Designing an antibody Fv against a YhcH/YjgK/YiaL family protein

The target is a YhcH/YjgK/YiaL family protein from Opitutaceae.

Target sequence: MIFDTLANARRYAGLHPGFDASFDYLRRFDHATPDGRHDIDGDRIYALVQSYETRPAEAPDKFFETHRRYIDIQYLVAGEEAIPCVPAARLTTQQTYDAQRDLLLYTDCMHETPALSEFCPGDFAIYFPEDAHKPGCTLRPGHSANVRKIVIKIAV

Starting Fv, with each chain numbered sequentially: VH: QVQLQQWGAGLLKPSETLSLTCAVYGGSFSRAAFSWIRQPPGKGLEWIGEIGYSGSPYYNPSLKSRVTISVDTSKNQFSLKLSSVTAADTAVYYCARAARLKNGPLTDNWGQGTLVTVSS VL: DVVMTQSPLSLPVTPGEPASISCRSSQSLENPSGLSLLDWYLQKPGQSPQLLIYLASNRASGVPDRFSGSGSGTDFTLKISRVEAEDVGVYYCMQTLKYPYTFGQGTKVEIK

This is the structural model for those sequences.
């Protein structure tokens, strides 16, 4: 997993042929863009523009998750967010892989201390298929924040 | 097997403070969310609030000015206080525990319920 | 607040019949990961509620296969393929997407 600011994105562009187009999309992002799906290169590369409120890491909708068919680039447009990350090999699956959502959920592990990414606007992370991540967590305890985020899905 | 036991005074006068305690037996207290839910007689369920193991509470806005939920990790207990009660607060009060470690989401273990009656 | 609307509110059944309960939310219950944050509970007479279904379609541990959940977005359904006498009680849907968490009004299932 990678966590950095958009200003530094060039150092990662060589890791996948879809990253250049993805970072260009983020640099040109118009804040007036509506939420929802926006294609960059058909189903090979697309952006999900999302708005939501952060929740505690123990909230009922907070699971560690992985994706098999896509790499995530998660970029914070506005607000604040914490995303814990653990190698998926260290976790136990919650249920079977959901091919329609490209989603596999995991149980929390009592003995793992996750790598924690604390997002400010302009920060991004790259989550590969082996990176179990828990999006949408509250950064400051007791302070839910409104988030605007772009998740770019890039076919592996 | 996880069990929740709850206790507290069941009869109150208007303006008093409702105080209930819930203890967790036979299971992990760590990495869990703890909730209070109430049910007026013959009516549906109302979520009061929750508190994480870390002690950060979230409350139903309709009750936020009067409610306090707290956790005591040394005793494996969590509690509800509801101040300035009226007859409208008469209900069965349930405590509940949810943990991500084995059994899925919210409220996988519930206490037995405590009827709290506020005299008119 | 997210308003949860169940139908029917009363459901008399004959043992061995299928039963179906609808739950509709005032807004989508889909979280950013695409999960529907809708749970189903059964409160048997004189008992505390017990979890049946979580994330719209997943049976909780120990819940019989005759219970199934489906739906997404704003429209959800709980089905019992063949009602048994032990299935009587009040069924509630609950959303956990937004604070405060909210329940449907309940559906009373009873033997006619």
């Amino acid at each position: 997993m990678i966590f950095d600011t958009l200003a530094n994105a060039r150092r990662y562009a060589g890791l996948h042929p879809g990253f250049d187009a993805s970072f260009d999309y983020l640099r040109r992002f118009d804040h007036a863009t509506p939420d929802g799906r926006h294609d960059i290169d058909g189903d090979r590369i697309y952006a999900l523009v999302q708005s939501y409120e952060t929740r505690p890491a123990e909230a009922p909708d907070k699971f560690f998750e992985t994706h098999r068919r896509y790499i995530d680039i998660q970029y914070l447009v506005a607000g604040e967010e914490a995303i814990p990350c653990v190698p998926a090999a260290r976790l136990t699956t919650q249920q079977t892989y959901d091919a329609q959502r490209d989603l596999l959920l995991y149980t929390d592990c009592m003995h793992e201390t996750p790598a924690l990414s604390e997002f400010c606007p302009g920060d991004f992370a790259i989550y590969f298929p082996e990176d179990a991540h828990k999006p949408g967590c509250t950064l400051r305890p007791g302070h839910s924040a409104n988030v605007r985020k772009i998740v770019i899905k890039i076919a592996v | 097997q996880v069990q929740l036991q709850q206790w507290g005074a069941g009869l109150l006068k208007p303006s008093e403070t409702l105080s209930l305690t819930c203890a967790v037996y036979g299971g992990s207290f760590s990495r869990a969310a703890f909730s209070w839910i109430r049910q007026p007689p013959g009516k549906g369920l109302e979520w009061i609030g929750e508190i994480g193991y870390s002690g950060s509470p979230y409350y139903n806005p309709s009750l936020k000015s009067r409610v306090t939920i707290s956790v005591d990790t040394s005793k494996n207990q969590f509690s509800l206080k509801l101040s300035s009660v009226t007859a409208a607060d008469t209900a069965v009060y349930y405590c509940a525990r949810a943990a991500r470690l084995k059994n899925g989401p919210l409220t996988d273990n519930w206490g037995q319920g405590t009827l709290v009656t506020v005299s008119s | 607040d997210v308003v949860m609307t169940q139908s029917p509110l009363s459901l008399p059944v004959t043992p061995g019949e299928p039963a179906s309960i609808s739950c509709r939310s005032s807004q989508s219950l889909e979280n950013p990961s695409g999960l529907s944050l809708l749970d189903w509970y059964l409160q048997k007479p004189g008992q505390s509620p017990q979890l049946l279904i979580y994330l719209a379609s997943n049976r909780a541990s120990g819940v019989p296969d005759r219970f199934s959940g489906s739906g997404s977005g704003t429209d959800f359904t709980l089905k019992i393929s063949r009602v048994e006498a032990e299935d009587v009680g009040v069924y509630y849907c609950m959303q956990t997407l937004k604070y405060p968490y909210t329940f449907g009004q309940g559906t009373k299932v009873e033997i006619k």

Nothing here is measured: all structures and effects on binding are computed predictions.

1. What happens when heavy alanine 33 goes to glycine, light serine 33 to phenylalanine, light leucine 35 to alanine and light threonine 96 to valine? The mutant is predicted to bind far more weakly than the starting design, which remains the incumbent, the best so far. In the incumbent's CDR-L1, light Ser33 hydrogen-bonds to target Glu65, and light Leu35 rests against target Leu103 and Leu105. Losing that hydroxyl and hydrophobic bulk could be costly, but the mutant cannot be placed reliably on the target, so its contacts are unknown.

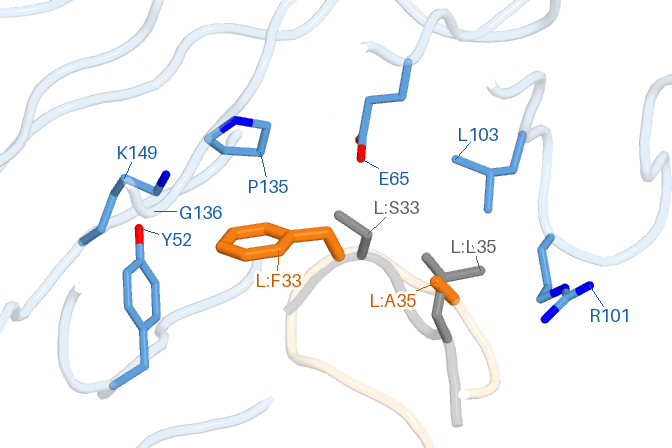
Light serine 33 to phenylalanine and leucine 35 to alanine near target Glu65 and Leu103, with old side chains gray, new ones orange and target residues blue. Each close-up shows one of several predicted models, with close polar atoms joined by dashes; the text follows the consensus of the predictions, so the two can differ.

2. How about heavy glycine 52 to aspartate, heavy proline 105 to serine, and light tyrosines 99 and 101 both to phenylalanine? The set is predicted to be neutral and is not kept. In CDR-L3, light Phe99 only grazes the target, where the tyrosine lay against target Arg55 and Pro56. Light Phe101 gives up a hydrogen bond to target Arg55 but still packs against it. Neither hydroxyl seems essential.

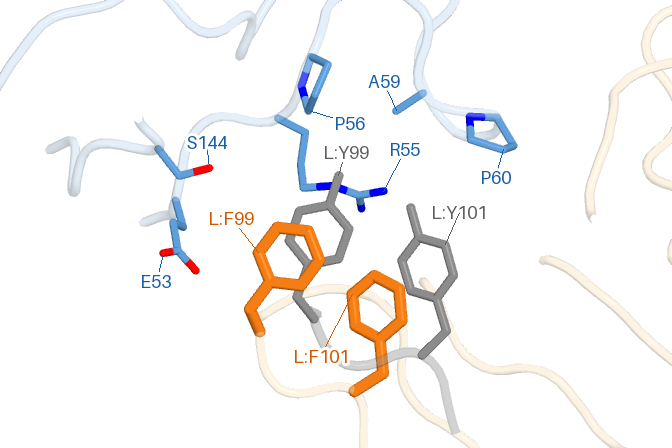
Light tyrosines 99 and 101 to phenylalanine, with target Glu53, Arg55 and Pro56.

3. What comes of heavy serine 54 to arginine, light asparagine 31 to lysine, light tyrosine 54 to histidine and light tyrosine 99 to leucine? This is computed to be highly unfavorable, and the incumbent stays. Beforehand, heavy Ser54 and light Asn31 brush target Glu58 and Asp61, respectively, while light framework Tyr54 hydrogen-bonds to target Gln94. Positive charges near those acids might look attractive, but no dependable model of the complex emerges to show which substitution does the damage.

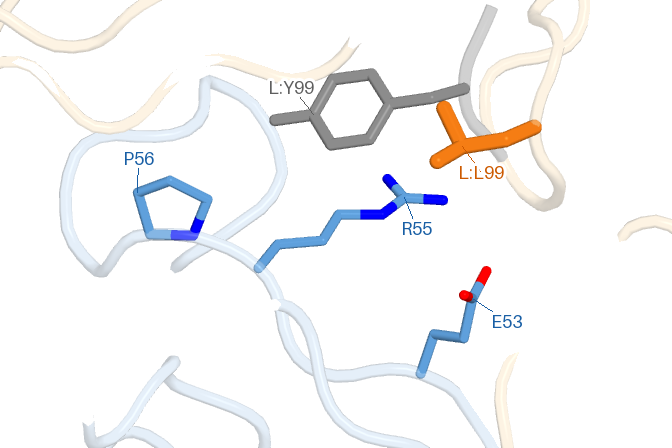
Light tyrosine 99 to leucine beside target Glu53, Arg55 and Pro56.

4. How does the light chain take glycine 34 to alanine, asparagine 58 to aspartate, tyrosine 99 to glutamine and tyrosine 101 to phenylalanine? The mutant is predicted to bind about as well, leaving the incumbent in place. Light Ala34 preserves a backbone hydrogen bond to target Arg101. Hydrogen bonds to target Gln50, Arg55 and Gln95 disappear, but light Gln99 gains a backbone bond to target Glu53, and heavy Glu50 forms a salt bridge with target Arg55. Gains and losses may cancel.

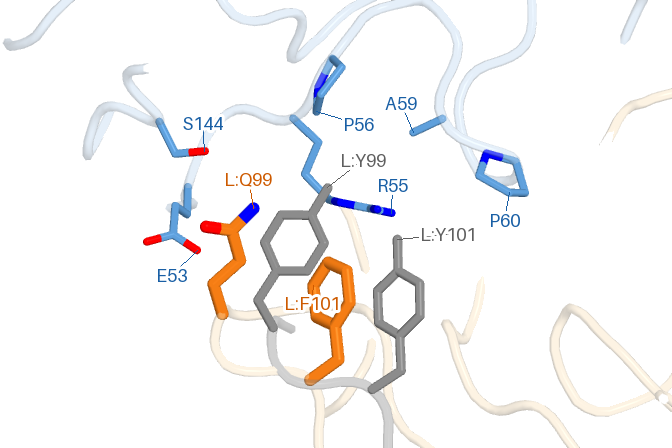
Light tyrosine 99 to glutamine and tyrosine 101 to phenylalanine, with target Glu53, Arg55 and Pro56.

5. What does heavy alanine 33 to serine do? It is predicted to be beneficial, and the mutant becomes the incumbent. This CDR-H1 alanine hardly reaches target Glu58, whereas the serine sits against target Pro60. As the only substitution, it earns the credit. No hydrogen bond to the target appears, so the gain probably reflects a closer fit from a slightly larger side chain.

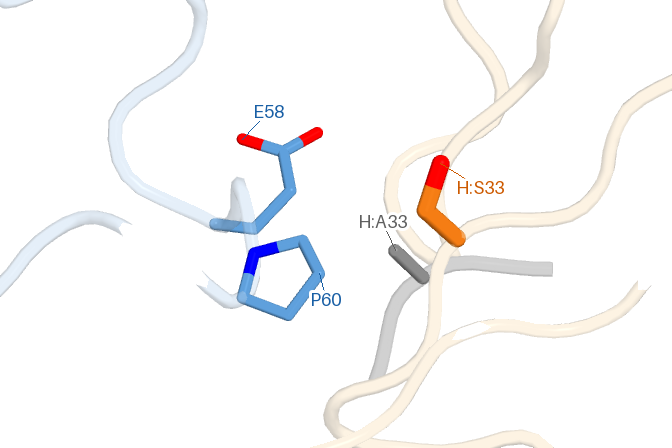
Heavy alanine 33 to serine near target Glu58 and Pro60.

6. What follows from heavy alanine 98 to arginine together with light leucine 37 to arginine? The mutant is predicted to bind more tightly, and both are carried forward. The old residues make only marginal contact, but both arginines form salt bridges with target Asp61. Heavy Arg98, in CDR-H3, also lies against target Pro60, and light Arg37, in CDR-L1, hydrogen-bonds to the backbone of target Asp61. Reaching this acid apparently outweighs the repulsion expected where light Arg37 presses against target Arg55.

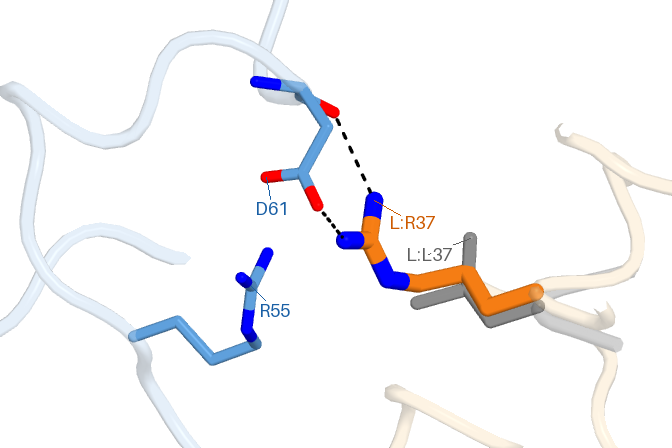
Light leucine 37 to arginine with target Arg55 and Asp61.

7. What if the light chain changes serine 33 to leucine, leucine 35 to alanine, serine 36 to threonine and arginine 37 to leucine? The combination is predicted to be strongly deleterious and is dropped. No trustworthy bound structure results, but the new side chains cannot supply light Ser33's hydrogen bond to target Glu65 or light Arg37's salt bridge. As in the first mutant, a large hydrophobic residue at light 33 accompanies alanine at light 35, which casts suspicion on that pair without isolating either.

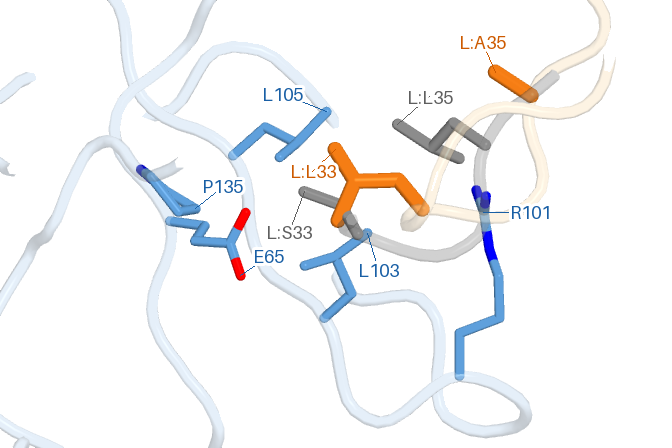
Light serine 33 to leucine and leucine 35 to alanine near target Glu65, Arg101 and Leu103.

8. How does heavy leucine 106 to isoleucine fare? It is computed to be neutral, so leucine stays. Both isomers pack against target Pro60 and Asp61, suggesting that this CDR-H3 position accepts either branching pattern in an aliphatic side chain of this size.

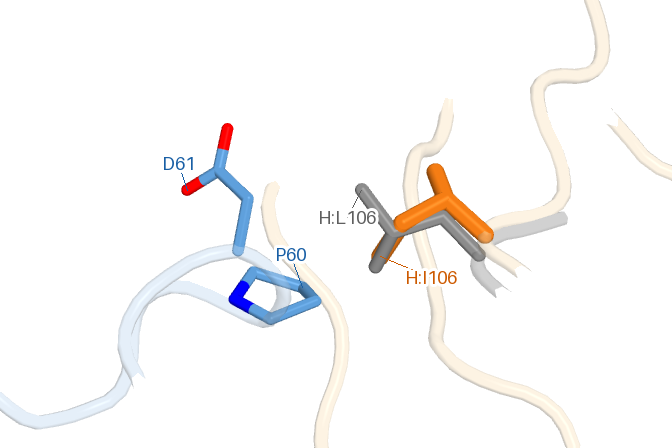
Heavy leucine 106 to isoleucine beside target Pro60 and Asp61.

9. What about heavy tyrosine 58 to serine with light leucine 55 to methionine? This mutant is predicted to bind much worse, and the incumbent holds. Heavy Tyr58, in CDR-H2, spreads across target Pro56, Thr138, Gly142, His143 and Ser144 and hydrogen-bonds to the backbone of that glycine. The short serine makes no lasting contact, and heavy Arg98 also loses its salt bridge. Since light Met55 retains the leucine's packing against target Phe63, the missing ring is the likelier cause.

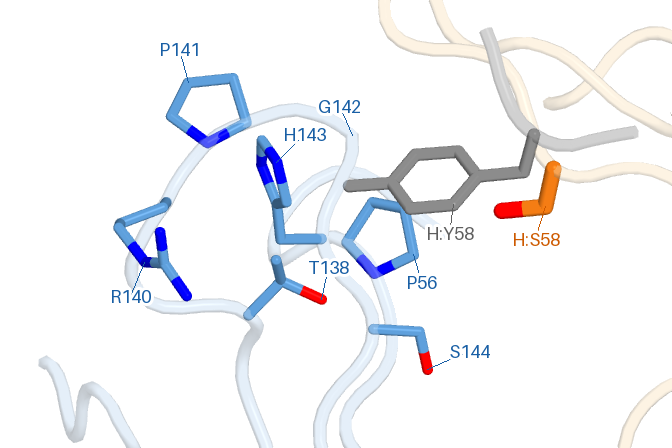
Heavy tyrosine 58 to serine with target Pro56, Thr138, Gly142, His143 and Ser144.

10. Where do light proline 32 to phenylalanine and light tyrosine 101 to arginine lead? The pair is computed to be very unfavorable and is discarded. Light Phe32 keeps the proline's contacts with target Gln50 and Tyr52 and adds target Pro135 and Gly136. Light Arg101, however, trades a hydrogen bond to target Arg55 for a like charge beside it, and heavy Tyr58 loses its hydrogen bond. Repulsion is a plausible explanation because light Arg101, unlike light Arg37, has no compensating salt bridge to the target.

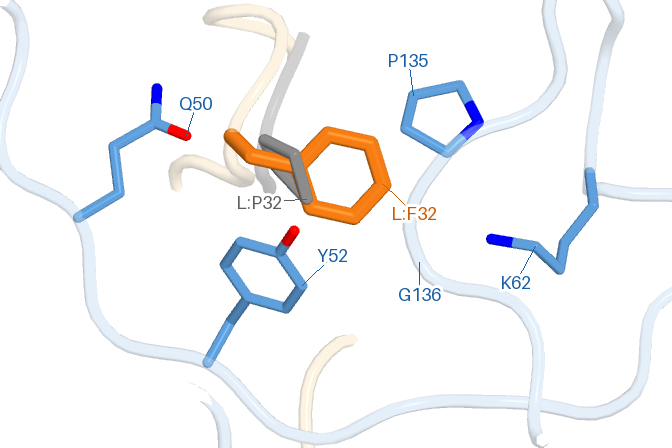
Light proline 32 to phenylalanine near target Gln50, Tyr52, Pro135 and Gly136.

11. What is the effect of heavy serine 56 to valine plus heavy arginine 98 to alanine? Predicted binding is about the same, and the incumbent is retained. Heavy Val56 touches target Pro141 as the serine does, while heavy Ala98 gives up the salt bridge to target Asp61. This hints that light Arg37 is the more important of the two added arginines, although the valine could be masking a loss.

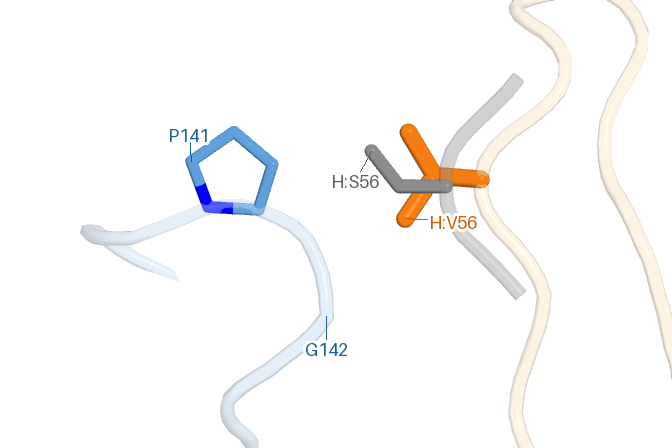
Heavy serine 56 to valine beside target Pro141 and Gly142.

12. And heavy serine 56 to tyrosine? The substitution is predicted to be neutral and is not adopted. The ring meets target Pro141 just as serine and valine do, and finds no new partner. This CDR-H2 position seems to have room for bulk without rewarding it.

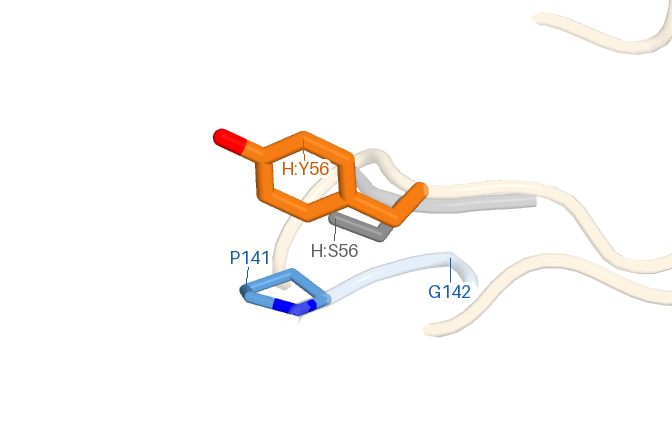
Heavy serine 56 to tyrosine beside target Pro141 and Gly142.

13. What happens with heavy proline 105 to glutamate, heavy leucine 106 to isoleucine, light leucine 97 to valine and light tyrosine 101 to histidine? The mutant is predicted to bind better and takes over as incumbent. Heavy Glu105 has no stable target contact, heavy Ile106 packs as leucine does, and light Val97 only skims target Glu53. Light His101 loses the hydrogen bond to target Arg55, while the unchanged light Lys98 gains one to target Asn146. CDR-L3 may settle differently, but the contacts do not clearly explain the gain.

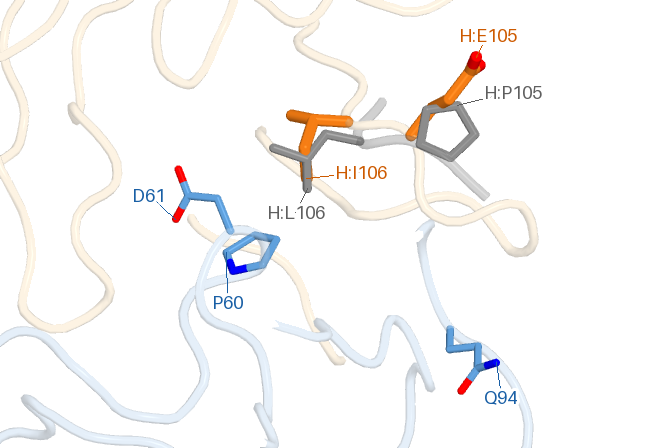
Heavy leucine 106 to isoleucine and proline 105 to glutamate, with target Pro60, Asp61 and Gln94.

14. How do heavy alanine 32 to tyrosine, heavy serine 54 to threonine, light arginine 37 to isoleucine and light tyrosine 99 to phenylalanine fare? Together they are predicted to be deleterious, and none is kept. Heavy Thr54 and light Phe99 preserve hydrogen bonds to target Glu58 and Glu53, respectively, the latter through the backbone, while heavy Tyr32 finds no steady partner. Light Ile37 scarcely reaches target Asp61, and heavy Arg98 loses its salt bridge too. Leaving that acid without either arginine is the probable cost, despite a new hydrogen bond to it from light Thr96.

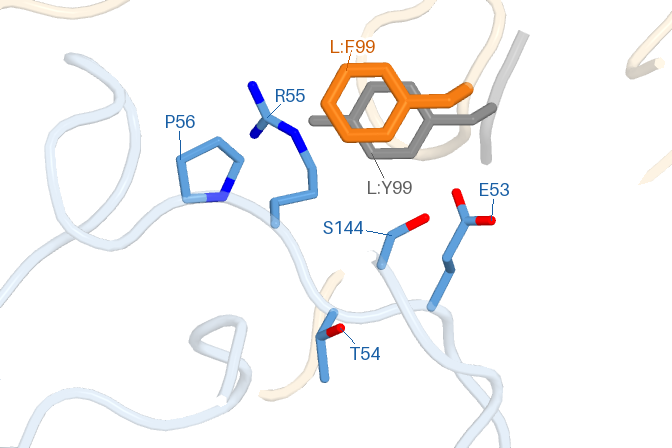
Light tyrosine 99 to phenylalanine near target Glu53, Pro56 and Ser144.

15. What does heavy arginine 31 to lysine change? It is computed to be neutral, and the incumbent stands. Both side chains only graze the target around its Cys109, so a swap that keeps the charge at this peripheral CDR-H1 position presumably has little to disturb.

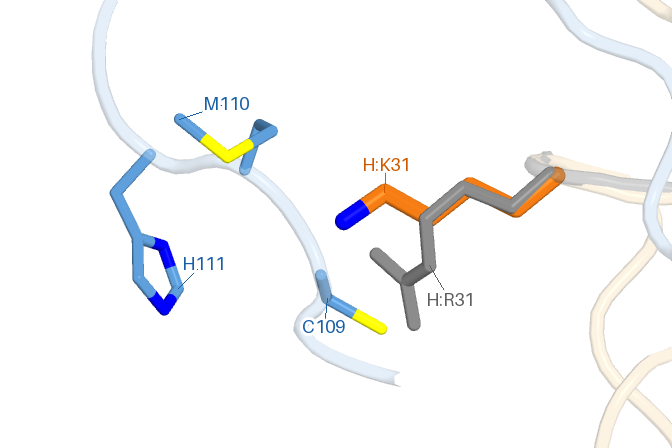
Heavy arginine 31 to lysine with target Cys109, Met110 and His111.

The best design overall is mutant 13, which is predicted to bind far more tightly than the start. It carries the new residues heavy Ser33, Arg98, Glu105 and Ile106, and light Arg37, Val97 and His101.

Final sequence: VH: QVQLQQWGAGLLKPSETLSLTCAVYGGSFSRASFSWIRQPPGKGLEWIGEIGYSGSPYYNPSLKSRVTISVDTSKNQFSLKLSSVTAADTAVYYCARRARLKNGEITDNWGQGTLVTVSS VL: DVVMTQSPLSLPVTPGEPASISCRSSQSLENPSGLSRLDWYLQKPGQSPQLLIYLASNRASGVPDRFSGSGSGTDFTLKISRVEAEDVGVYYCMQTVKYPHTFGQGTKVEIK

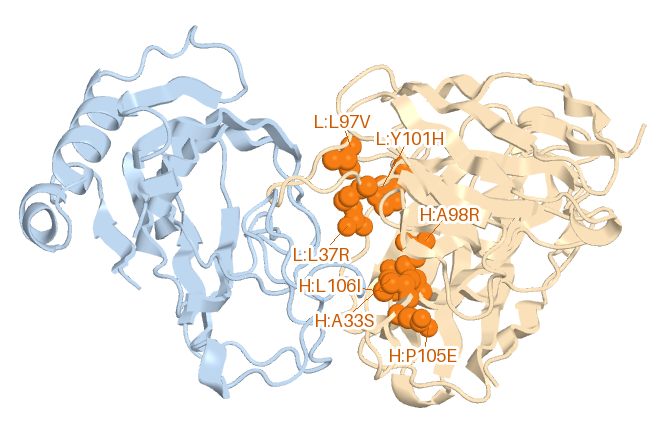
The whole final complex, with the target pale blue, the binder pale orange and the side chains that differ from the start as orange spheres.

The predictions favor a binder that surrounds target Pro60 and Asp61. That means a positive charge reaching the acid, with the best evidence for light Arg37, supported by serine at heavy 33 and leucine or isoleucine at heavy 106. Heavy Arg100, never varied, hydrogen-bonds to the neighboring target backbone. The predictions also favor tyrosine at heavy 58 against the target's Gly142 loop, a small polar residue at light 33 for target Glu65, and leucine at light 35 against target Leu103, though these preferences are inferred from combined substitutions.

Heavy 31 and 56 and light 99 and 101 appear to allow some variation. The changes to avoid, judging by predicted binding, are shrinking heavy Tyr58, pairing hydrophobic bulk at light 33 with a trimmed light 35, stripping target Asp61 of its charged partners, and placing an uncompensated positive charge beside target Arg55.